# Side-chain edits in an antibody Fv designed against an Actinomycetaceae FHA domain

Target FHA domain protein: MPVVRLVFDDGVSRDLSGTLVVGRNPSVDPAHRGAELMPIADRQKSVSKTHAALTATPQGLLVEDLRSTNGTVVISADGNPVPVAPGFPIWATDGASVLFGGRRVKVVIR

Starting Fv: VH: QVQLVQSGAEVKKPGSSVKVSCKASGGSFSIDGISWVRQAPGQGLEWMGGIVRILDTTNYAQKFQGRVTITADESTSTAYMELSSLRSEDTAVYYCARLNLFKVKFDFWGQGTLVTVSS VL: DIQMTQSPSSLSASVGDRVTITCRASQSIIYGLNWYQQKPGKAPKLLIYAASNLQSGVPSRFSGSGSGTDFTLTISSLQPEDFATYYCQQAGLKLVTFGQGTKVEIK

The two are predicted to dock like this:
Amino acid sequence: MPVVRLVFDDGVSRDLSGTLVVGRNPSVDPAHRGAELMPIADRQKSVSKTHAALTATPQGLLVEDLRSTNGTVVISADGNPVPVAPGFPIWATDGASVLFGGRRVKVVIR
Amino acid sequence: QVQLVQSGAEVKKPGSSVKVSCKASGGSFSIDGISWVRQAPGQGLEWMGGIVRILDTTNYAQKFQGRVTITADESTSTAYMELSSLRSEDTAVYYCARLNLFKVKFDFWGQGTLVTVSS
Amino acid sequence: DIQMTQSPSSLSASVGDRVTITCRASQSIIYGLNWYQQKPGKAPKLLIYAASNLQSGVPSRFSGSGSGTDFTLTISSLQPEDFATYYCQQAGLKLVTFGQGTKVEIK
């Protein structure tokens, strides 16, 4: 059973078993009512209030952009950037990174 | 309003090195990528490499691996490209360009720096 | 590596003509297929990104289409300022490749 771990660019690390909604000051998203809301520091003024949803699944991390101003991008382990269009979630697999504005999280799947 | 301003033209001898600067303003230097693209006279565009500070990554085209070094100085918002062991076929205009990482496009370009390699 | 082949290498056209330029990639392009215009002595200017999105400030006579390996830039009614060289590009982090260019000349 794979464990999805998120390693943030400030050194914070956590395991994820459900959905996490990240943003500068996130609100409940109707499509993700049971999600944990995670405020993140936004020193570069580049992160939307409610920016992205990150969902742990047996297949990996599912990344959804919640109509952010500056966008969400998944960088594959091979270094290919794939923008996340609102309404079209993308998989992030082991070794990928997710960018939301000026913030970065690395995806580790065991 | 992203703006990229490059250092001036250079004349170099074969075997020497050149270092071209690219000063960025009006954007987020740590988030934006900076790539280097050259164009020999009468020829097309050729990507040399790029640096993306937020990812702590620098990548080089295989053709230039070992001869090109790309660096950045965040305190001055300036990227640098250094090409060593110059030959006459390195005569070209060298451009820097901003990679918008979130749209995957080169939307702002420097004015170009002519480097002439002759004996 | 991905090779990008443009067709034609050059063309002659008159003001008002519809111009079509094609770009074929050696491998499928998921994201980062862009089109640029370059005039002599100037840096390239972005026209189209992600195959079909018009860059801000670019006239609507420019359009892009295609997916996979086959992409097209269209100028619906050529204007005097559109005589230039056009490049397609696969953009990315570890690999960036340009087509060889298509020169659009006055007939």

The site comprised strand residues, including T72, V73, I75, P81, P83 and L99, and loops bearing Q44, G71, D78, G101 and G102. Binder residues are marked HC (heavy chain) or LC (light chain) and numbered sequentially along each chain; unmarked residues belong to the target. All structures and binding effects were computed, and would need confirming by experiment. Each candidate was compared with its parent, the best design up to that point.

## 1. HC positions 28 and 31

Two CDR-H1 edits were combined: S to T at HC position 28 and I to L at HC position 31. The serine had grazed Q44, and the isoleucine had packed against Q44 and G102. So edited, the binder was predicted to bind much less readily, and the parent was kept. No reliable pose emerged, and neither edit could be blamed individually.

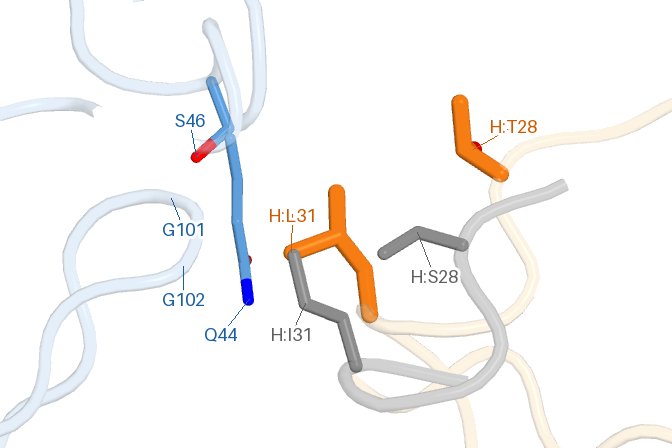
HC S to T at 28 and I to L at 31 near Q44, S46, G101 and G102, with old side chains gray, new ones orange and target residues blue. Throughout, dashed lines are the polar contacts of just the one model drawn; the description keeps to bonds found in a majority of the models.

## 2. HC position 103

K was changed to R at HC position 103 in CDR-H3, where the lysine had no consistent target contact. The model expected binding to hold, and the parent stayed. The arginine brushed T69, N70 and G71, while LC K94 gained a hydrogen bond to the D78 backbone. These additions apparently counted for little.

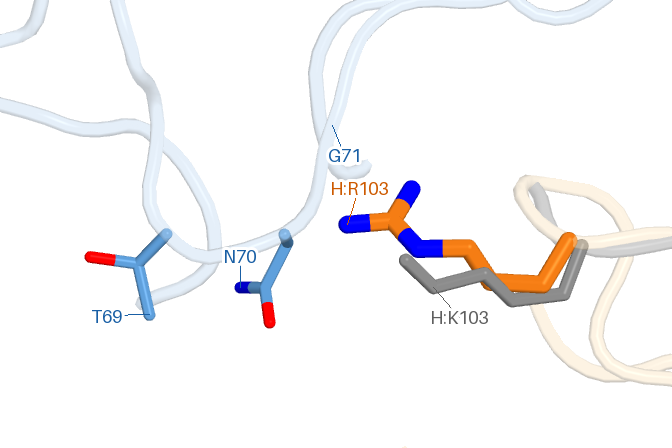
HC K to R at 103, with T69, N70 and G71.

## 3. LC position 92

The edit was G to I at LC position 92, a CDR-L3 glycine lying lightly against P81. Binding would probably be severely compromised, so the edit was dropped. The complex could not be modelled with confidence. A branched side chain may not have fitted, or the loop may have needed glycine's backbone freedom.

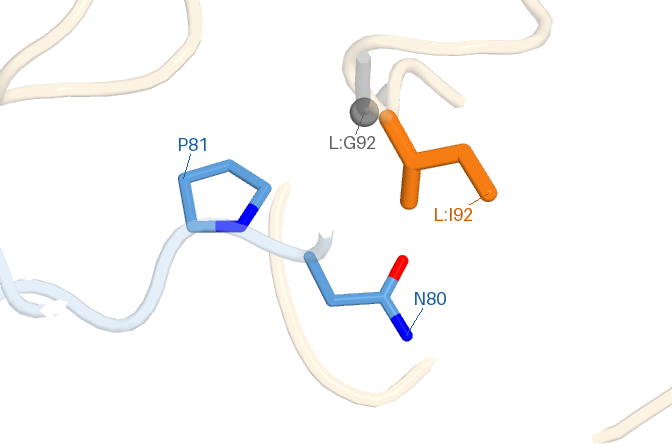
LC G to I at 92, with N80 and P81.

## 4. HC position 101

In CDR-H3, L was changed to I at HC position 101, which had rested on I75 and L99. Relative to the parent, this raised predicted affinity, and the candidate became the new parent. The isoleucine kept both contacts and added P81. Moving the branch nearer the backbone plausibly suited the shape of this nonpolar strand surface.

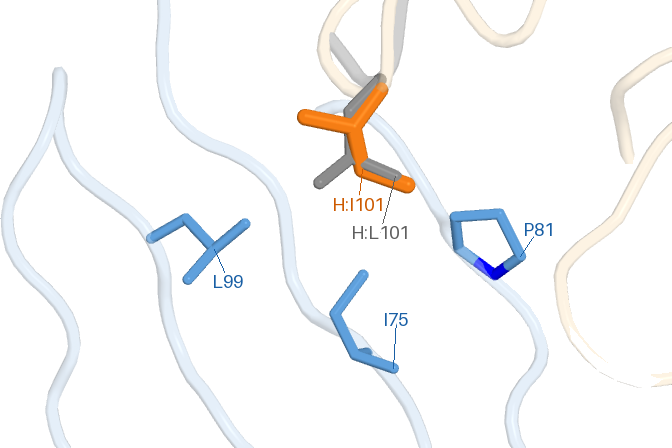
HC L to I at 101, with I75, P81 and L99.

## 5. HC position 28

This candidate carried S to L at HC position 28, where the serine had only skimmed Q44. In the model, binding strengthened, and the edit was carried forward. The leucine lightly touched both Q44 and S46. Its longer reach may have covered more of this loop, although such faint contacts explained the gain only partly.

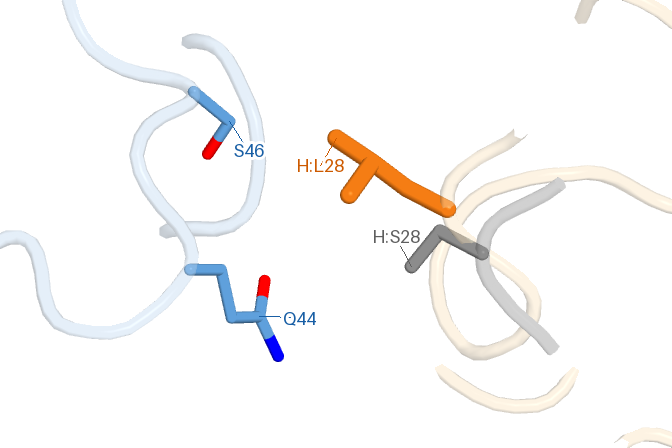
HC S to L at 28, with Q44 and S46.

## 6. HC position 102

F was changed to W at HC position 102, whose CDR-H3 ring had packed against G71, T72, V73, L99 and G101. The prediction was greatly impaired binding, and the parent was retained. No dependable pose was found. The glycines probably let a flat ring lie close to the target backbone, in a space too small for an indole.

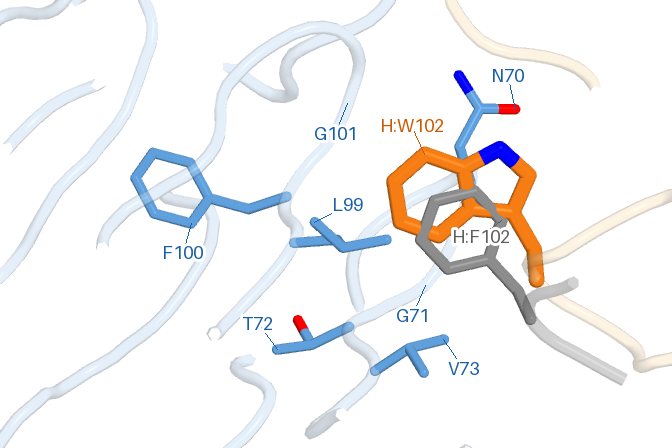
HC F to W at 102, with N70 through V73 and L99 through G101.

## 7. HC position 54

The edit was I to T at HC position 54 in CDR-H2, which had contacted L99 and G102. The resulting binder was predicted to bind less readily and was set aside. The threonine kept both contacts, and its backbone hydrogen-bonded to target R104. That bond seemingly did not offset having a smaller, more polar side chain against L99.

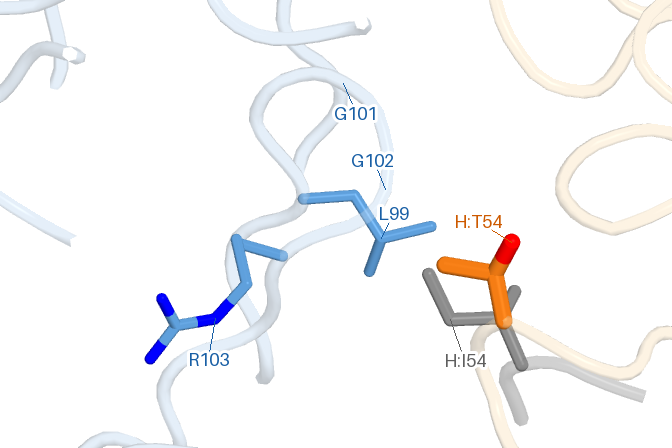
HC I to T at 54, with target L99, G101, G102 and R103.

## 8. HC position 55

L was changed to I at HC position 55, a CDR-H2 residue packed against I75 and L99. Binding was expected to remain about level, and the leucine was kept. The isoleucine held L99 but lost I75, suggesting that this position had some latitude in the shape of its aliphatic side chain.

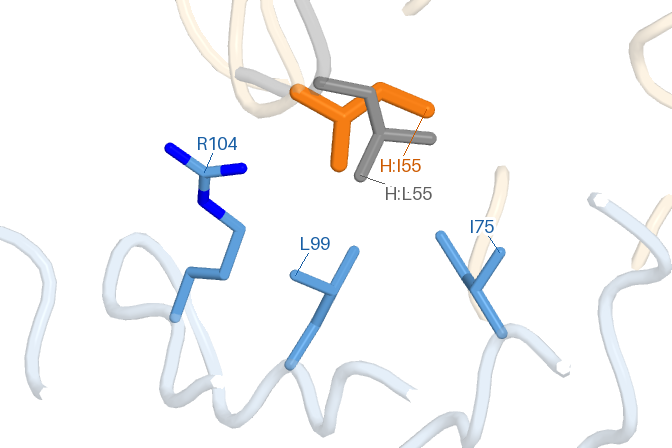
HC L to I at 55, with target I75, L99 and R104.

## 9. HC position 102

Here the edit was F to K at HC position 102, replacing the ring that spanned G71 to V73, L99 and G101. Binding would likely suffer greatly, and the parent stood. The model gave no trustworthy placement. Lysine presumably lacked the ring's flat packing face and brought a charge against nonpolar V73 and L99.

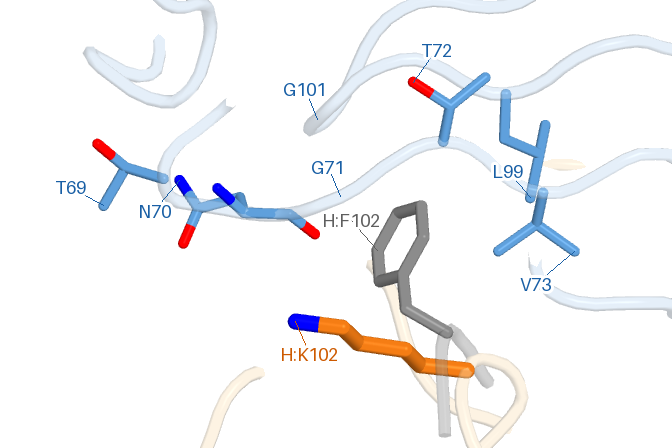
HC F to K at 102, with T69 through V73, L99 and G101.

## 10. HC positions 103 and 104

K to R at HC position 103 was combined with V to L at HC position 104. The lysine had lacked a stable contact, and the valine had sat on P81 and P83. Against the parent, the pair raised predicted affinity substantially, and both edits were carried forward.

The arginine grazed S68 through G71, and the leucine stayed on both prolines. LC K94 gained packing on G79, whereas HC I101 lost I75 and L99, and LC L93 lost I75. The arginine alone had been neutral in an earlier parent, which pointed to the leucine, perhaps covering the proline rings more fully, or to cooperation between the edits. The leucine was never tested alone.

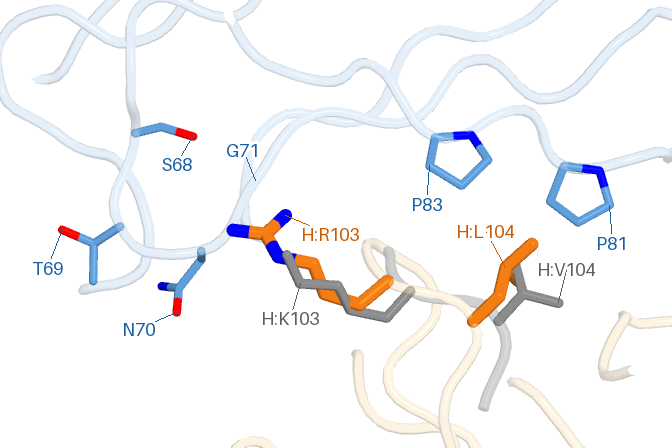
HC K to R at 103 and V to L at 104, with S68 through G71, P81 and P83.

## 11. LC position 31

Y was changed to M at LC position 31 in CDR-L1, where the tyrosine had lain against V82 and P83. Modelled binding weakened sharply, so the tyrosine remained. The methionine kept only P83, and LC K94 lost its G79 contact. Aromatic rings stack well on proline, and a flexible chain was probably a poor substitute.

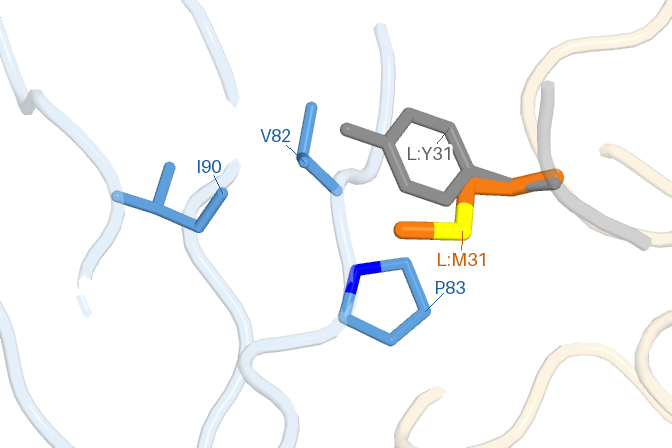
LC Y to M at 31, with V82, P83 and I90.

## 12. HC position 102

The edit was F to T at HC position 102, whose ring now touched N70 as well as G71 to V73, L99 and G101. The model reported heavily impaired binding, and the edit was discarded. The binder's position on the target became uncertain. Threonine was likely too short to bridge these two stretches of the target.

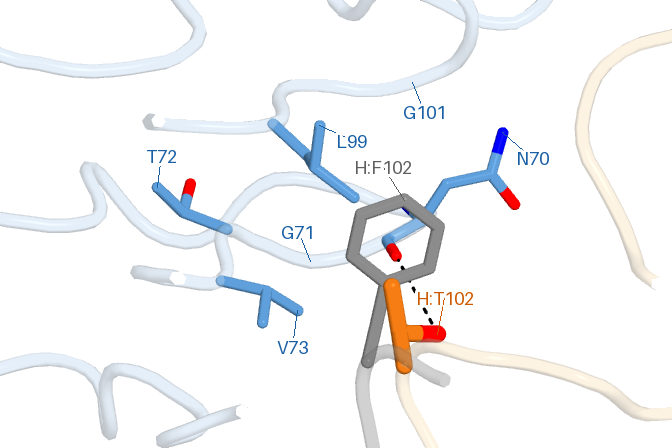
HC F to T at 102, with N70 through V73, L99 and G101.

## 13. LC position 95

L was changed to S at LC position 95, a CDR-L3 residue without lasting target contact. The binder was predicted to bind much as before, and the parent was unchanged. The serine also made no regular contact, consistent with a position outside the binding surface.

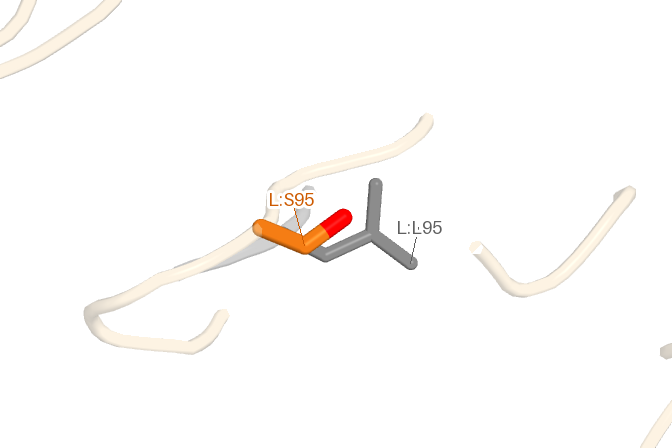
LC L to S at 95, with no target residue near enough to be drawn.

## 14. HC positions 31 and 102

I to S at HC position 31 accompanied F to Y at HC position 102. The isoleucine had packed on G102, and the phenylalanine on N70 to V73, L99 and G101. The model expected binding to fall, and neither edit was adopted.

The serine only brushed Q44, G101 and G102. The tyrosine kept the ring's contacts, added F100 and hydrogen-bonded to the G101 backbone. HC I54 gained packing on target R103 and R104, and HC L55 on target R104. The added contacts did not explain the decline, and this candidate alone could not separate the edits.

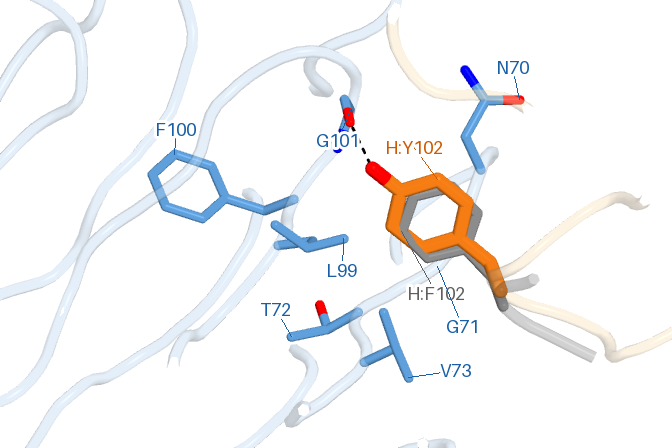
HC F to Y at 102, with N70 through V73 and L99 through G101.

## 15. LC position 93

In CDR-L3, L was changed to W at LC position 93, which had rested on P81. Binding would probably be badly compromised, and the leucine was retained. The tryptophan covered G79 and P81, and LC Y31 gained a hydrogen bond to the P81 backbone but lost V82. HC I54 lost G102 and HC L55 lost L99, suggesting that the bulky ring shifted the Fv and loosened distant packing.

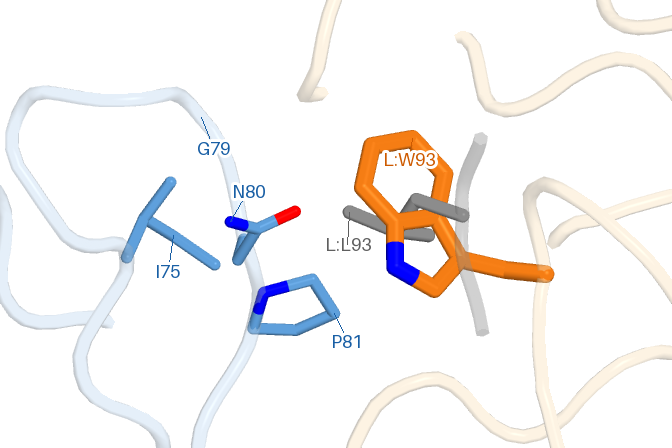
LC L to W at 93, with I75, G79, N80 and P81.

## 16. HC position 102

F to Y at HC position 102 was made alone, in the ring contacting N70 to V73, L99 and G101. This lowered predicted affinity far below the parent's, and the edit was rejected. The tyrosine preserved those contacts and hydrogen-bonded to the G101 backbone, while HC L28 lost packing on S46. Accommodating the hydroxyl may have cost more than the bond returned. The milder decline in candidate 14 hinted that HC S31 had partly relieved this cost.

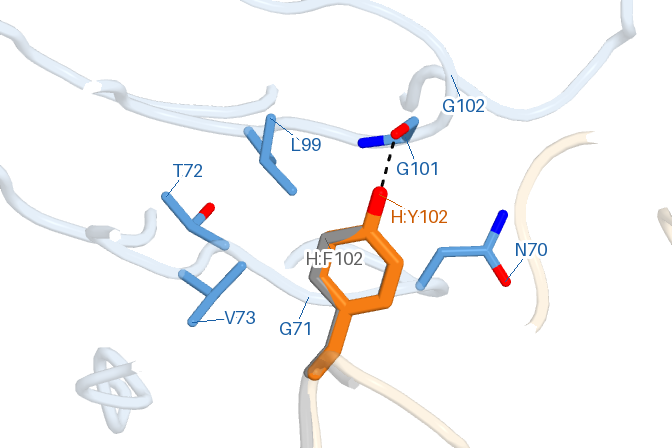
HC F to Y at 102, with N70 through V73, G101 and G102.

## Best design and the target's preferences

Candidate 10 was the best overall, with a confidently modelled interface and much stronger predicted binding than the start. It carried four HC edits: S to L at 28, L to I at 101, K to R at 103 and V to L at 104.

Its sequence: VH: QVQLVQSGAEVKKPGSSVKVSCKASGGLFSIDGISWVRQAPGQGLEWMGGIVRILDTTNYAQKFQGRVTITADESTSTAYMELSSLRSEDTAVYYCARLNIFRLKFDFWGQGTLVTVSS VL: DIQMTQSPSSLSASVGDRVTITCRASQSIIYGLNWYQQKPGKAPKLLIYAASNLQSGVPSRFSGSGSGTDFTLTISSLQPEDFATYYCQQAGLKLVTFGQGTKVEIK

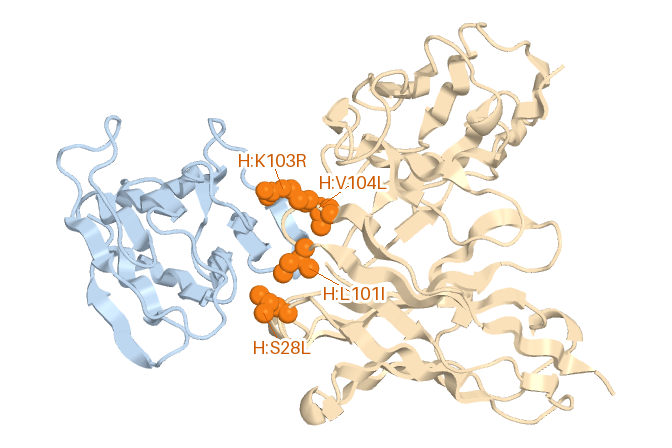
The final complex, with the target pale blue, the binder pale orange and side chains differing from the start as orange spheres.

The predictions favored a largely nonpolar interface centered on phenylalanine at HC 102, lying across N70 to V73, L99 and G101. Larger, smaller, charged and hydroxylated replacements all fared poorly. Beside it, L99 was best served by isoleucine at HC 54 and either leucine or isoleucine at HC 55. The P81 to P83 strand favored tyrosine at LC 31, leucine at LC 93 and leucine at HC 104, the last tested only with HC R103. Isoleucine was preferred at HC 101, although its contacts did not persist.

At the edges, HC L28 packed on S46 and HC I31 on G102, while the unedited HC S30 and LC K94 hydrogen-bonded to Q44 and the D78 backbone. The predictions argued against adding bulk at LC 92 or 93, losing the ring at LC 31, and trading well-fitted nonpolar side chains for polar ones, even where a hydrogen bond appeared.